The target is a DUF4232 domain-containing protein from Nocardia, and the sequence used here may be just one domain of it.

Target sequence: MSLKNGRAQRFSVRTGVVAAATIGAVIGLTGPAAAGTTDPAVQFTPTLTRLPGSNCAAIINAETTPQPRSGEFAVKVTITRTGESCGAFRIAVNWRNLDSGSTGGQSDRVDENGVLEQPGGVITGMGMGPGRGRVEAWIDPTDESYPQRQDLEHIAGTVSVTLG

The binding site spreads across several β-strands and their neighboring loops. The target's Leu48, Ala57 and Ile59 give the strands a hydrophobic patch, accompanied by polar residues such as Arg50, Asn61 and Thr80. The loops supply Pro46 and the stretch from Glu153 to Ile155.

The starting design is a 79-residue minibinder: DDEEKKARKRKRREIRFLEKFLEKVEKDGGDEDEEYEYDVKFKVKDDDEEEEYDYKIKVKASPKTIKRFLNFILDGLKN

Co-folded model of the target and the binder:
């Protein structure tokens, strides 16, 4: 039902009406990034999201960051917020390896001041190893609900990279 | 301070990109409640610079949803 109006409140359903089906948005003038230390950064398309709080929203820019180990990547995020006294939220980077069929992701918290808790604004960790192959990734902002986080209303930024 | 300047330039580029996308959605028209796939690309320049930045977006949503969302964000960013 959230597809129709976009006004429906936060649901556990991933990605409201905006992050539909074949999101293959790519800053696609750069070649595919190879895994390892020489990969160029590949930018996601912008993520546009509402945040907890009154009149709160953000633009999240993200780009891949090369990692020393093959089949791994990290994501540096830059958050531009509007509104005052916006609540904390989480940014999830989700991915799918199109060659292997593996899926996974990693999330991190953004505090009430709009600062990602991971140092340097980089989302990394054990969930950021899709393996070698063609990888699609997207940004999925959520609230901090327990036990199940719910998607914030958003338009997901996406990227396509090849990890070697 | 260089980081602050870079952030302001990025913000201006993002505003221009969102304005172009909103114009595209308004121009295309269609049923306000029906979902369409948008697969669009825009070139955006910083003031006083020759370098162009490519912005692409591919999303499936209704015009009503996209307009509401973009207007909300643009109003905040331009404030």
């Amino acid at each position: 039902m959230s597809l129709k109006n976009g006004r429906a409140q936060r649901f556990s359903v991933r990605t409201g009406v905006v992050a539909a089906a074949t999101i293959g948005a790519v800053i696609g003038l750069t070649g595919p990034a190879a895994a390892g230390t020489t990969d160029p950064a590949v930018q996601f398309t912008p993520t546009l999201t509402r945040l907890p709080g009154s009149n709160c929203a953000a633009i999240i820019n993200a780009e891949t960051t090369p990692q020393p180990r093959s089949g791994e990547f990290a994501v540096k995020v830059t958050i531009t917020r509007t509104g005052e006294s916006c609540g904390a939220f989480r940014i999830a980077v989700n991915w799918r390896n199109l060659d292997s069929g593996s899926t996974g992701g990693q999330s991190d918290r953004v505090d009430e001041n709009g600062v990602l808790e991971q140092p340097g604004g980089v989302i990394t960790g054990m969930g950021m190893g899709p393996g070698r192959g063609r990888v699609e990734a997207w940004i999925d902002p959520t609230d901090e609900s327990y036990p199940q986080r719910q998607d914030l209303e958003h338009i997901a930024g996406t990227v396509s990279v090849t990890l070697g | 301070d260089d980081e602050e300047k870079k952030a302001r330039k990025r913000k201006r580029r993002e505003i221009r990109f969102l304005e172009k996308f909103l114009e595209k959605v308004e121009k295309d028209g269609g049923d306000e409640d029906e979902e369409y796939e948008y697969d669009v690309k825009f070139k955006v320049k910083d003031d006083d610079e020759e370098e162009e930045y490519d912005y692409k977006i591919k999303v499936k949503a209704s015009p009503k949803t996209i307009k509401r969302f973009l207007n909300f964000i643009l109003d905040g960013l331009k404030n």

It meets the target with its two helices and its second strand. A script chooses the substitutions, and each trial applies them to the best design so far. Every structure and every verdict on binding here comes from computation, with nothing measured in a lab.

## Trial 1: Glu14→Asn and Glu35→Leu

The binder with Glu14→Asn and Glu35→Leu is predicted to bind the target more avidly than the starting design. In the first helix, Glu14 rests against the target's Ile59 and hydrogen bonds to its Asn61. Asn14 does both jobs with a shorter, uncharged side chain. In the first strand, Glu35 has no lasting contact, while Leu35 just grazes the target's Gln9, Arg10 and Val13.

The binder also shifts on the target, and this trial alone cannot divide the credit. Both substitutions are carried forward.

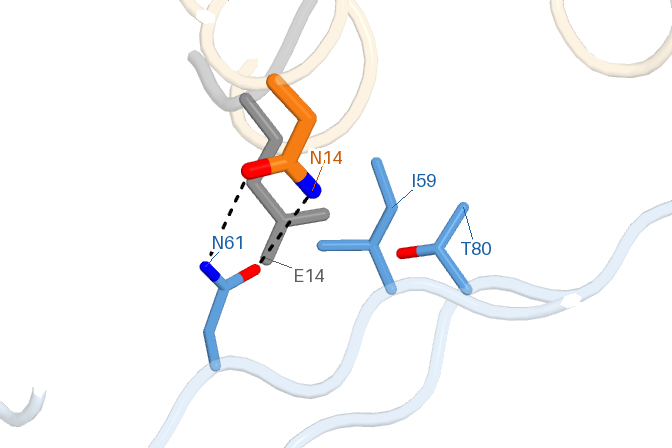
Glu14→Asn, with the old side chain in gray, the new one in orange, and the target's Ile59, Asn61 and Thr80 in blue. These views use one predicted model apiece and draw its polar contacts as dashes; the discussion ignores those that don't recur across predictions.

## Trial 2: Tyr36→Phe

Predicted affinity after Tyr36→Phe stands about level with that of the best design so far. Tyr36, in the first strand, leans on the target's Ala8. With the hydroxyl gone, the binder settles differently and the ring has no steady partner, which suggests that the Ala8 contact is worth little. Tyr36 stays.

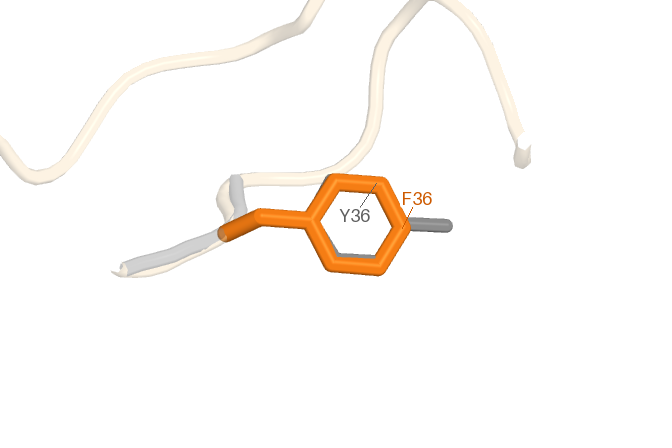
Tyr36→Phe, with the old binder laid over the new pose and no target residue near enough to draw.

## Trial 3: Lys6→Glu and Asp39→Asn

If the binder acquires Lys6→Glu and Asp39→Asn, the complex is expected to be about as stable as before. One substitution reverses a charge in the first helix, and the other removes a charge in the first strand. The pose moves, but neither position engages the target before or after, which probably explains the indifference. Neither is kept.

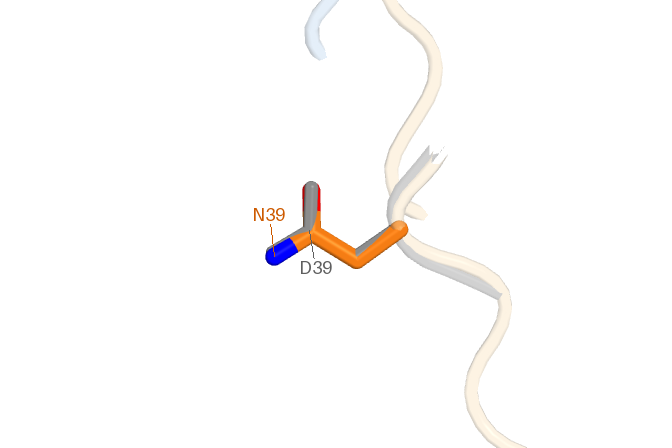
Asp39→Asn, with the old binder superimposed on the new pose and no target residue within drawing range.

## Trial 4: Ile73→Phe

The prediction for Ile73→Phe is a worse binder than the best design so far. Ile73 reaches from the second helix into the hydrophobic patch formed by the target's Leu48, Ala57 and Ile59. With phenylalanine there, the binder can no longer be placed with confidence, so its new contacts are unknown.

Both side chains are hydrophobic, so the likely problem is shape: a broad, rigid ring may not fit where a compact, branched chain does. Ile73 stays.

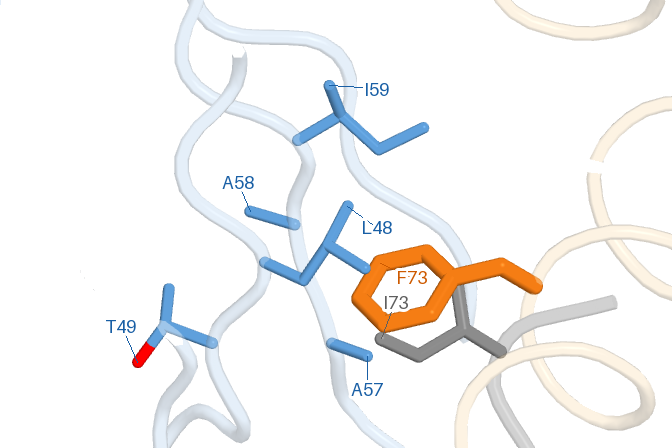
Ile73→Phe beside the target's Leu48, Thr49, Ala57, Ala58 and Ile59.

## Trial 5: Asn14→Glu

Asn14→Glu leaves the binder's modelled hold on the target looser than that of the best design so far. The restored glutamate still hydrogen bonds to the target's Asn61, and it now touches and hydrogen bonds to Thr80 as well. However, it gives up Ile59, and in the shifted pose the binder's Arg10 parts from the target's Thr78.

Because Leu35 is still present, this trial isolates position 14 and shows that asparagine helps the prediction in its own right. The shorter amide may let the helix sit more snugly, which an extra hydrogen bond does not make up for. Asn14 stays.

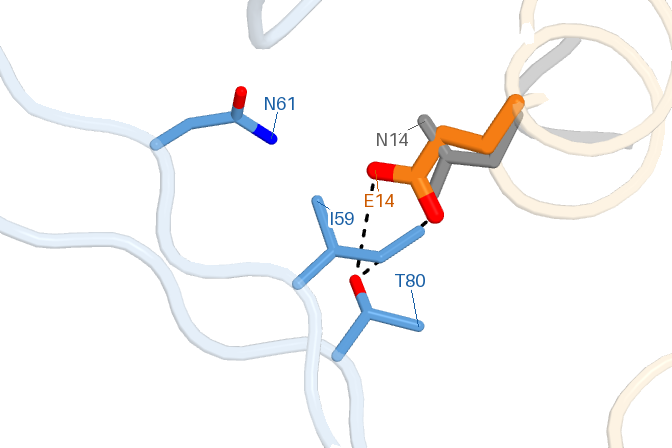
Asn14→Glu near the target's Ile59, Asn61 and Thr80, with the old binder laid over the new pose.

## Trial 6: Gly76→Leu

Carrying Gly76→Leu, the binder is predicted to bind far worse than the best design so far. Gly76, near the end of the second helix, makes a backbone hydrogen bond to the target's Thr82. The leucine variant yields no reliable arrangement of the complex.

Leucine usually suits a helix better than glycine does, but glycine's lack of a side chain lets a backbone come very close to another surface. Added bulk probably blocks that approach here. Gly76 is retained.

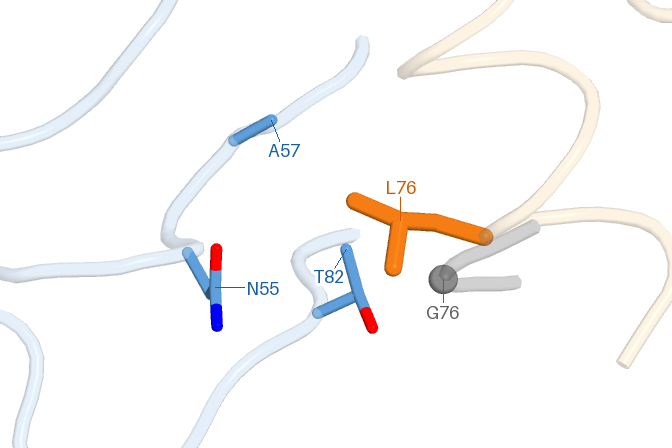
Gly76→Leu with the target's Asn55, Ala57 and Thr82.

## Trial 7: Val59→Met

The binder with Val59→Met is expected to bind less avidly than the best design so far. Val59, in the second strand, sits against the target's Ile155, and methionine keeps that contact. Elsewhere, though, the binder moves and its Leu18 loses touch with the target's Ile59. The longer side chain may push the binder off its seat, so that a local change costs packing in the first helix. Val59 stays.

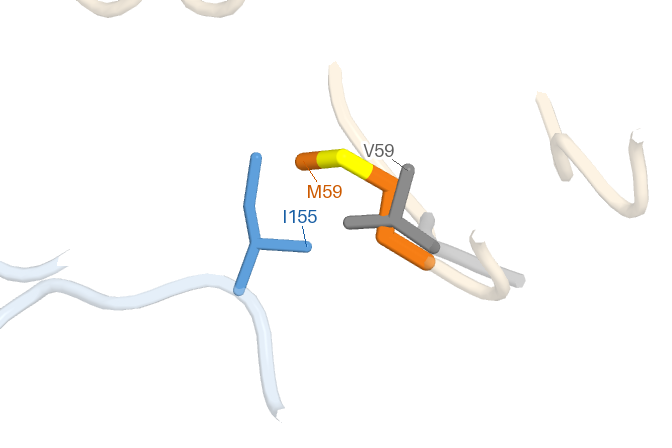
Val59→Met next to the target's Ile155, with the old binder overlaid on the new pose.

## Trial 8: Phe17→Leu

Computed affinity after Phe17→Leu is roughly level with that of the best design so far. Phe17, in the first helix, lies against the target's Pro46, whereas Leu17 finds no steady partner. As the pose adjusts, the binder's Leu18 also loses the target's Leu48, and the binder's Tyr55 loses Pro46.

Those losses would suggest a penalty, so the contacts do not explain this result. With no gain on offer, Phe17 remains.

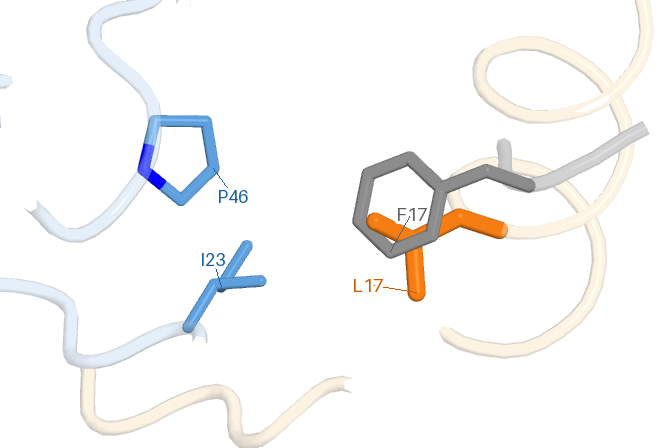
Phe17→Leu with the target's Ile23 and Pro46.

## Trial 9: Thr65→Lys

Once the binder acquires Thr65→Lys, the complex is predicted to be more stable than with the best design so far. Thr65, in the second helix, makes no lasting contact, and Lys65 only brushes the target's His154 in a shifted pose.

So light a touch hardly accounts for the gain. A long, positively charged side chain may suit the neighborhood of the target's acidic Glu153, although no salt bridge from Lys65 appears. Lys65 is carried forward.

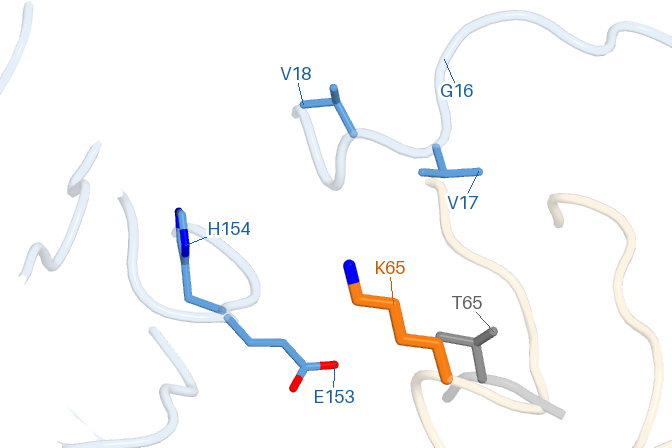
Thr65→Lys with the target's Gly16, Val17, Val18, Glu153 and His154.

## Trial 10: Lys60→Asp

Lys60→Asp comes out in the prediction as a far better binder than the best design so far. Lys60, in the second strand, only skims the target's Val13, and Asp60 has no steady contact at all.

The informative changes lie elsewhere. The binder repositions so that its Phe17 reaches the target's Leu48, and its Phe21 meets both Leu48 and Ile155, while its Phe69 lets go of the target's Glu153. Fuller aromatic cover of these hydrophobic residues plausibly supplies the gain, though the contacts do not reveal why reversing the charge brings it about. Asp60 is carried forward.

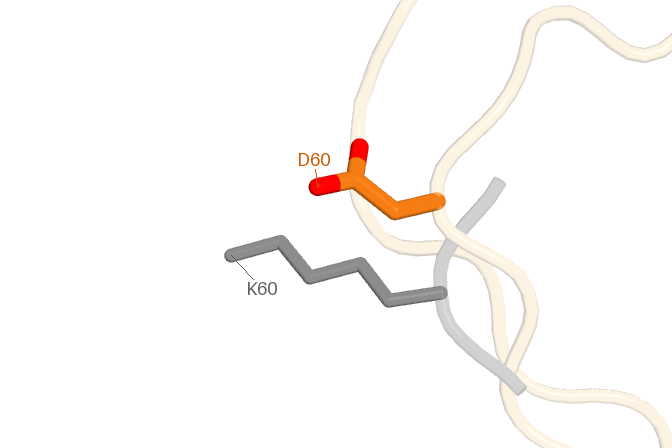
Lys60→Asp, with the old binder laid over the new pose and no target residue close enough to show.

## Trial 11: Glu37→Val

Glu37→Val leaves the binder's predicted hold on the target about as it was. Valine is generally at home in a β-strand, but this first-strand position has no steady contact with either side chain, even though the pose shifts. The added hydrophobic surface seems to have nothing to meet. Glu37 stays.

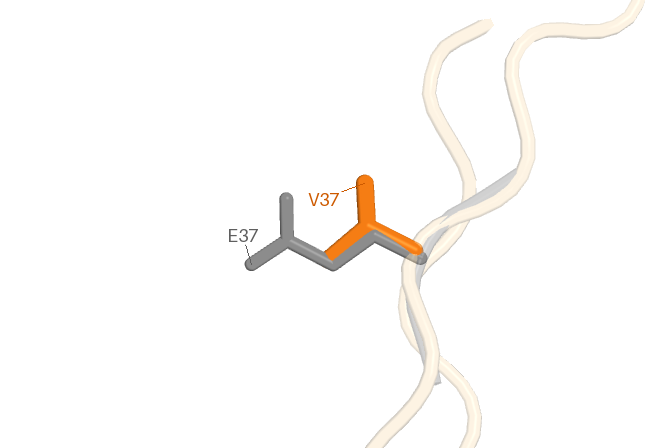
Glu37→Val, with the old binder superimposed on the new pose and no target residue near enough to draw.

## Trial 12: Phe72→Pro

Carrying Phe72→Pro, the binder is computed to bind much like the best design so far. Phe72, in the second helix, spreads over the target's Arg50, Asn55, Cys56 and Ala57. Proline keeps only a glancing contact with Arg50, while the binder moves and its Phe69 regains the target's Glu153.

The contacts do not readily explain this tolerance, particularly as proline also lacks the backbone NH that helps hold a helix together. A broad contact is not always an essential one. Phe72 is kept.

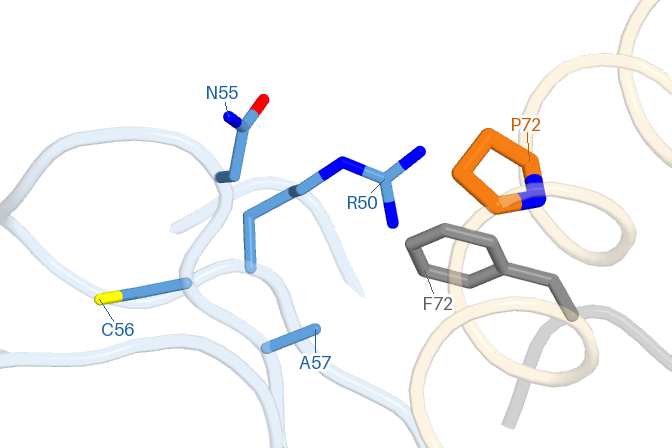
Phe72→Pro beside the target's Arg50, Asn55, Cys56 and Ala57.

## Trial 13: Ile66→Val

The binder with Ile66→Val is predicted to bind about as avidly as the best design so far. Ile66, in the second helix, has no steady partner, while the smaller valine meets the target's Phe11 after a shift in pose. That contact lies outside the main site and apparently adds little. Ile66 stays.

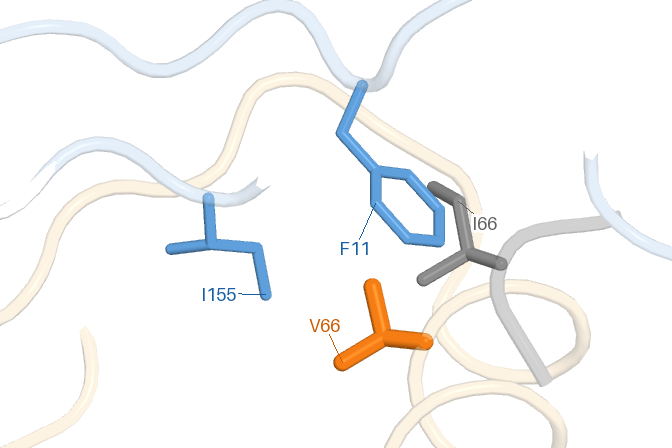
Ile66→Val with the target's Phe11 and Ile155.

## Trial 14: Asp1→Ser and Glu37→Val

Expected affinity after Asp1→Ser and Glu37→Val is on a par with that of the best design so far. The pair removes negative charges from the binder's N-terminus and first strand, at positions that engage the target neither before nor after. The altered pose brings the binder's Ile66 against the target's Ile155, without evident benefit. Neither substitution is adopted.

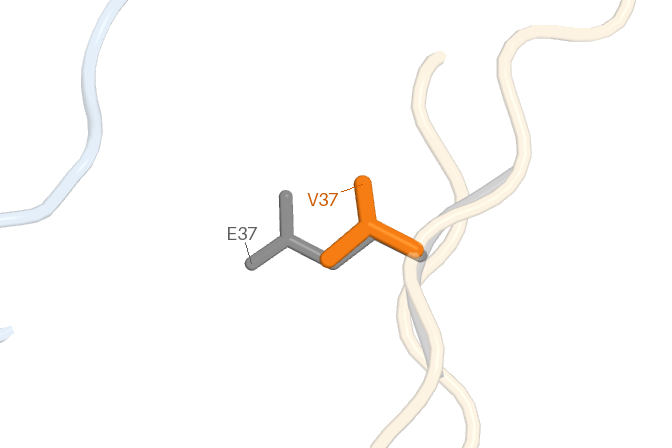
Glu37→Val, with the old binder overlaid on the new pose and no target residue within drawing range.

## Trial 15: Glu34→Trp

If the binder acquires Glu34→Trp, the modelled complex is about as stable as before. Glu34 sits in a loop with no lasting contact. Tryptophan rests against the target's Lys4, and the binder's Ile57 picks up the target's Thr45 as the pose changes. A large ring easily finds something to touch, but a contact near the target's possibly flexible N-terminus may offer little anchorage. Glu34 stays.

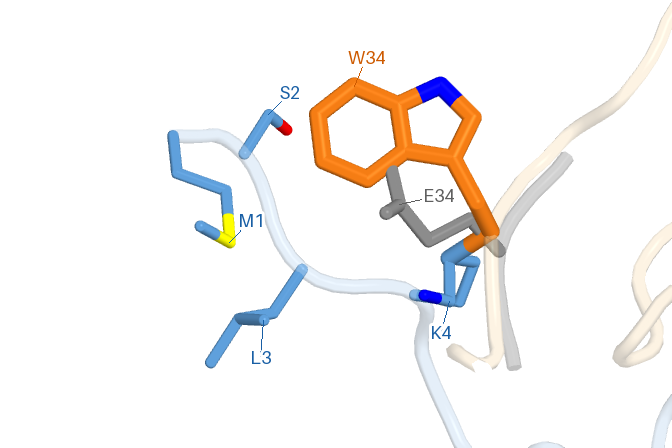
Glu34→Trp near the target's Met1, Ser2, Leu3 and Lys4, with the old binder laid over the new pose.

## Trial 16: Leu18→Met

The prediction marks Leu18→Met as probably a neutral change to the best design so far. Both side chains reach from the first helix to the target's Leu48 and Ile59, and a shift in pose returns the binder's Phe69 to the target's Glu153. Methionine is hydrophobic and close to leucine in volume, so it seems to do the same job. Leu18 remains.

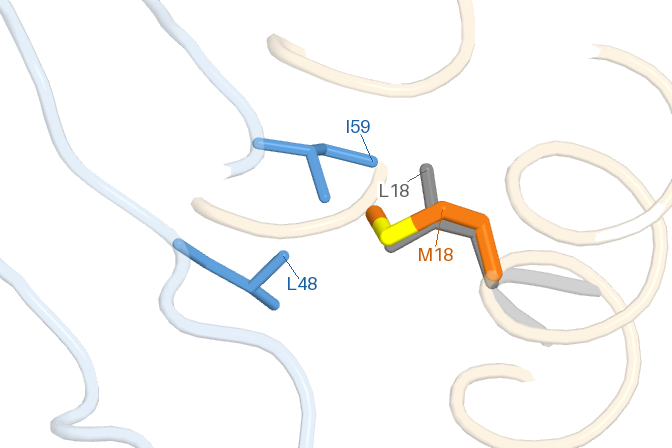
Leu18→Met with the target's Leu48 and Ile59, and the old binder superimposed on the new pose.

## The best design overall

The best design is the one from trial 10. It carries Glu14→Asn, Glu35→Leu, Lys60→Asp and Thr65→Lys, and it is predicted to bind far better than the starting design, with a confidently modelled interface.

Final sequence: DDEEKKARKRKRRNIRFLEKFLEKVEKDGGDEDELYEYDVKFKVKDDDEEEEYDYKIKVDASPKKIKRFLNFILDGLKN

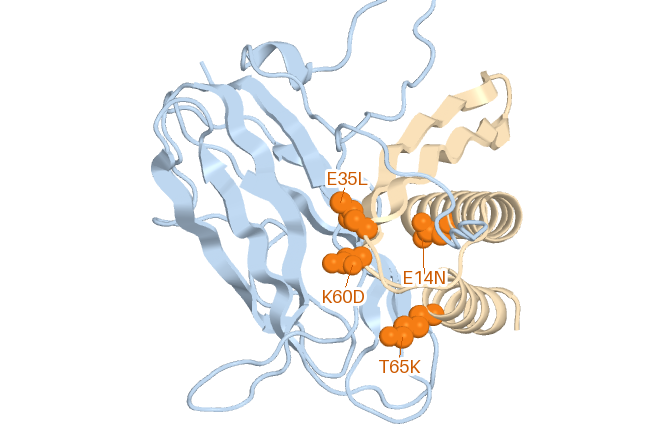
The whole final complex, with the target in pale blue, the binder in pale orange and the side chains that differ from the start as orange spheres.

## What this target wants from a binder

The predictions favor well-fitted hydrophobic cover over the target's Leu48, Ala57, Ile59 and Ile155. The binder supplies it with Phe17, Leu18 and Phe21 in the first helix, Val59 in the second strand, and Phe69, Phe72 and Ile73 in the second helix. Around these, its Tyr55 rests on the target's Thr45 and Pro46, and its Arg10 on Thr78. Binder positions 59 and 73 appear to need compact, branched side chains, whereas Leu17, Met18 and even Pro72 are each tolerated without gain.

At the polar contacts, the predictions favor small binder residues: asparagine at 14, facing the target's Asn61, and glycine at 76, whose backbone bonds to the target's Thr82. They also favor lysine at binder position 65 and especially aspartate at 60, which make little or no direct contact and may act through charge or the way the binder sits.

The main thing they advise against is extra bulk where the fit already looks close, namely the binder's Glu14, Met59, Phe73 and above all Leu76. New hydrophobic contacts outside the main site, such as those of the binder's Trp34 and Val66, bring no predicted advantage.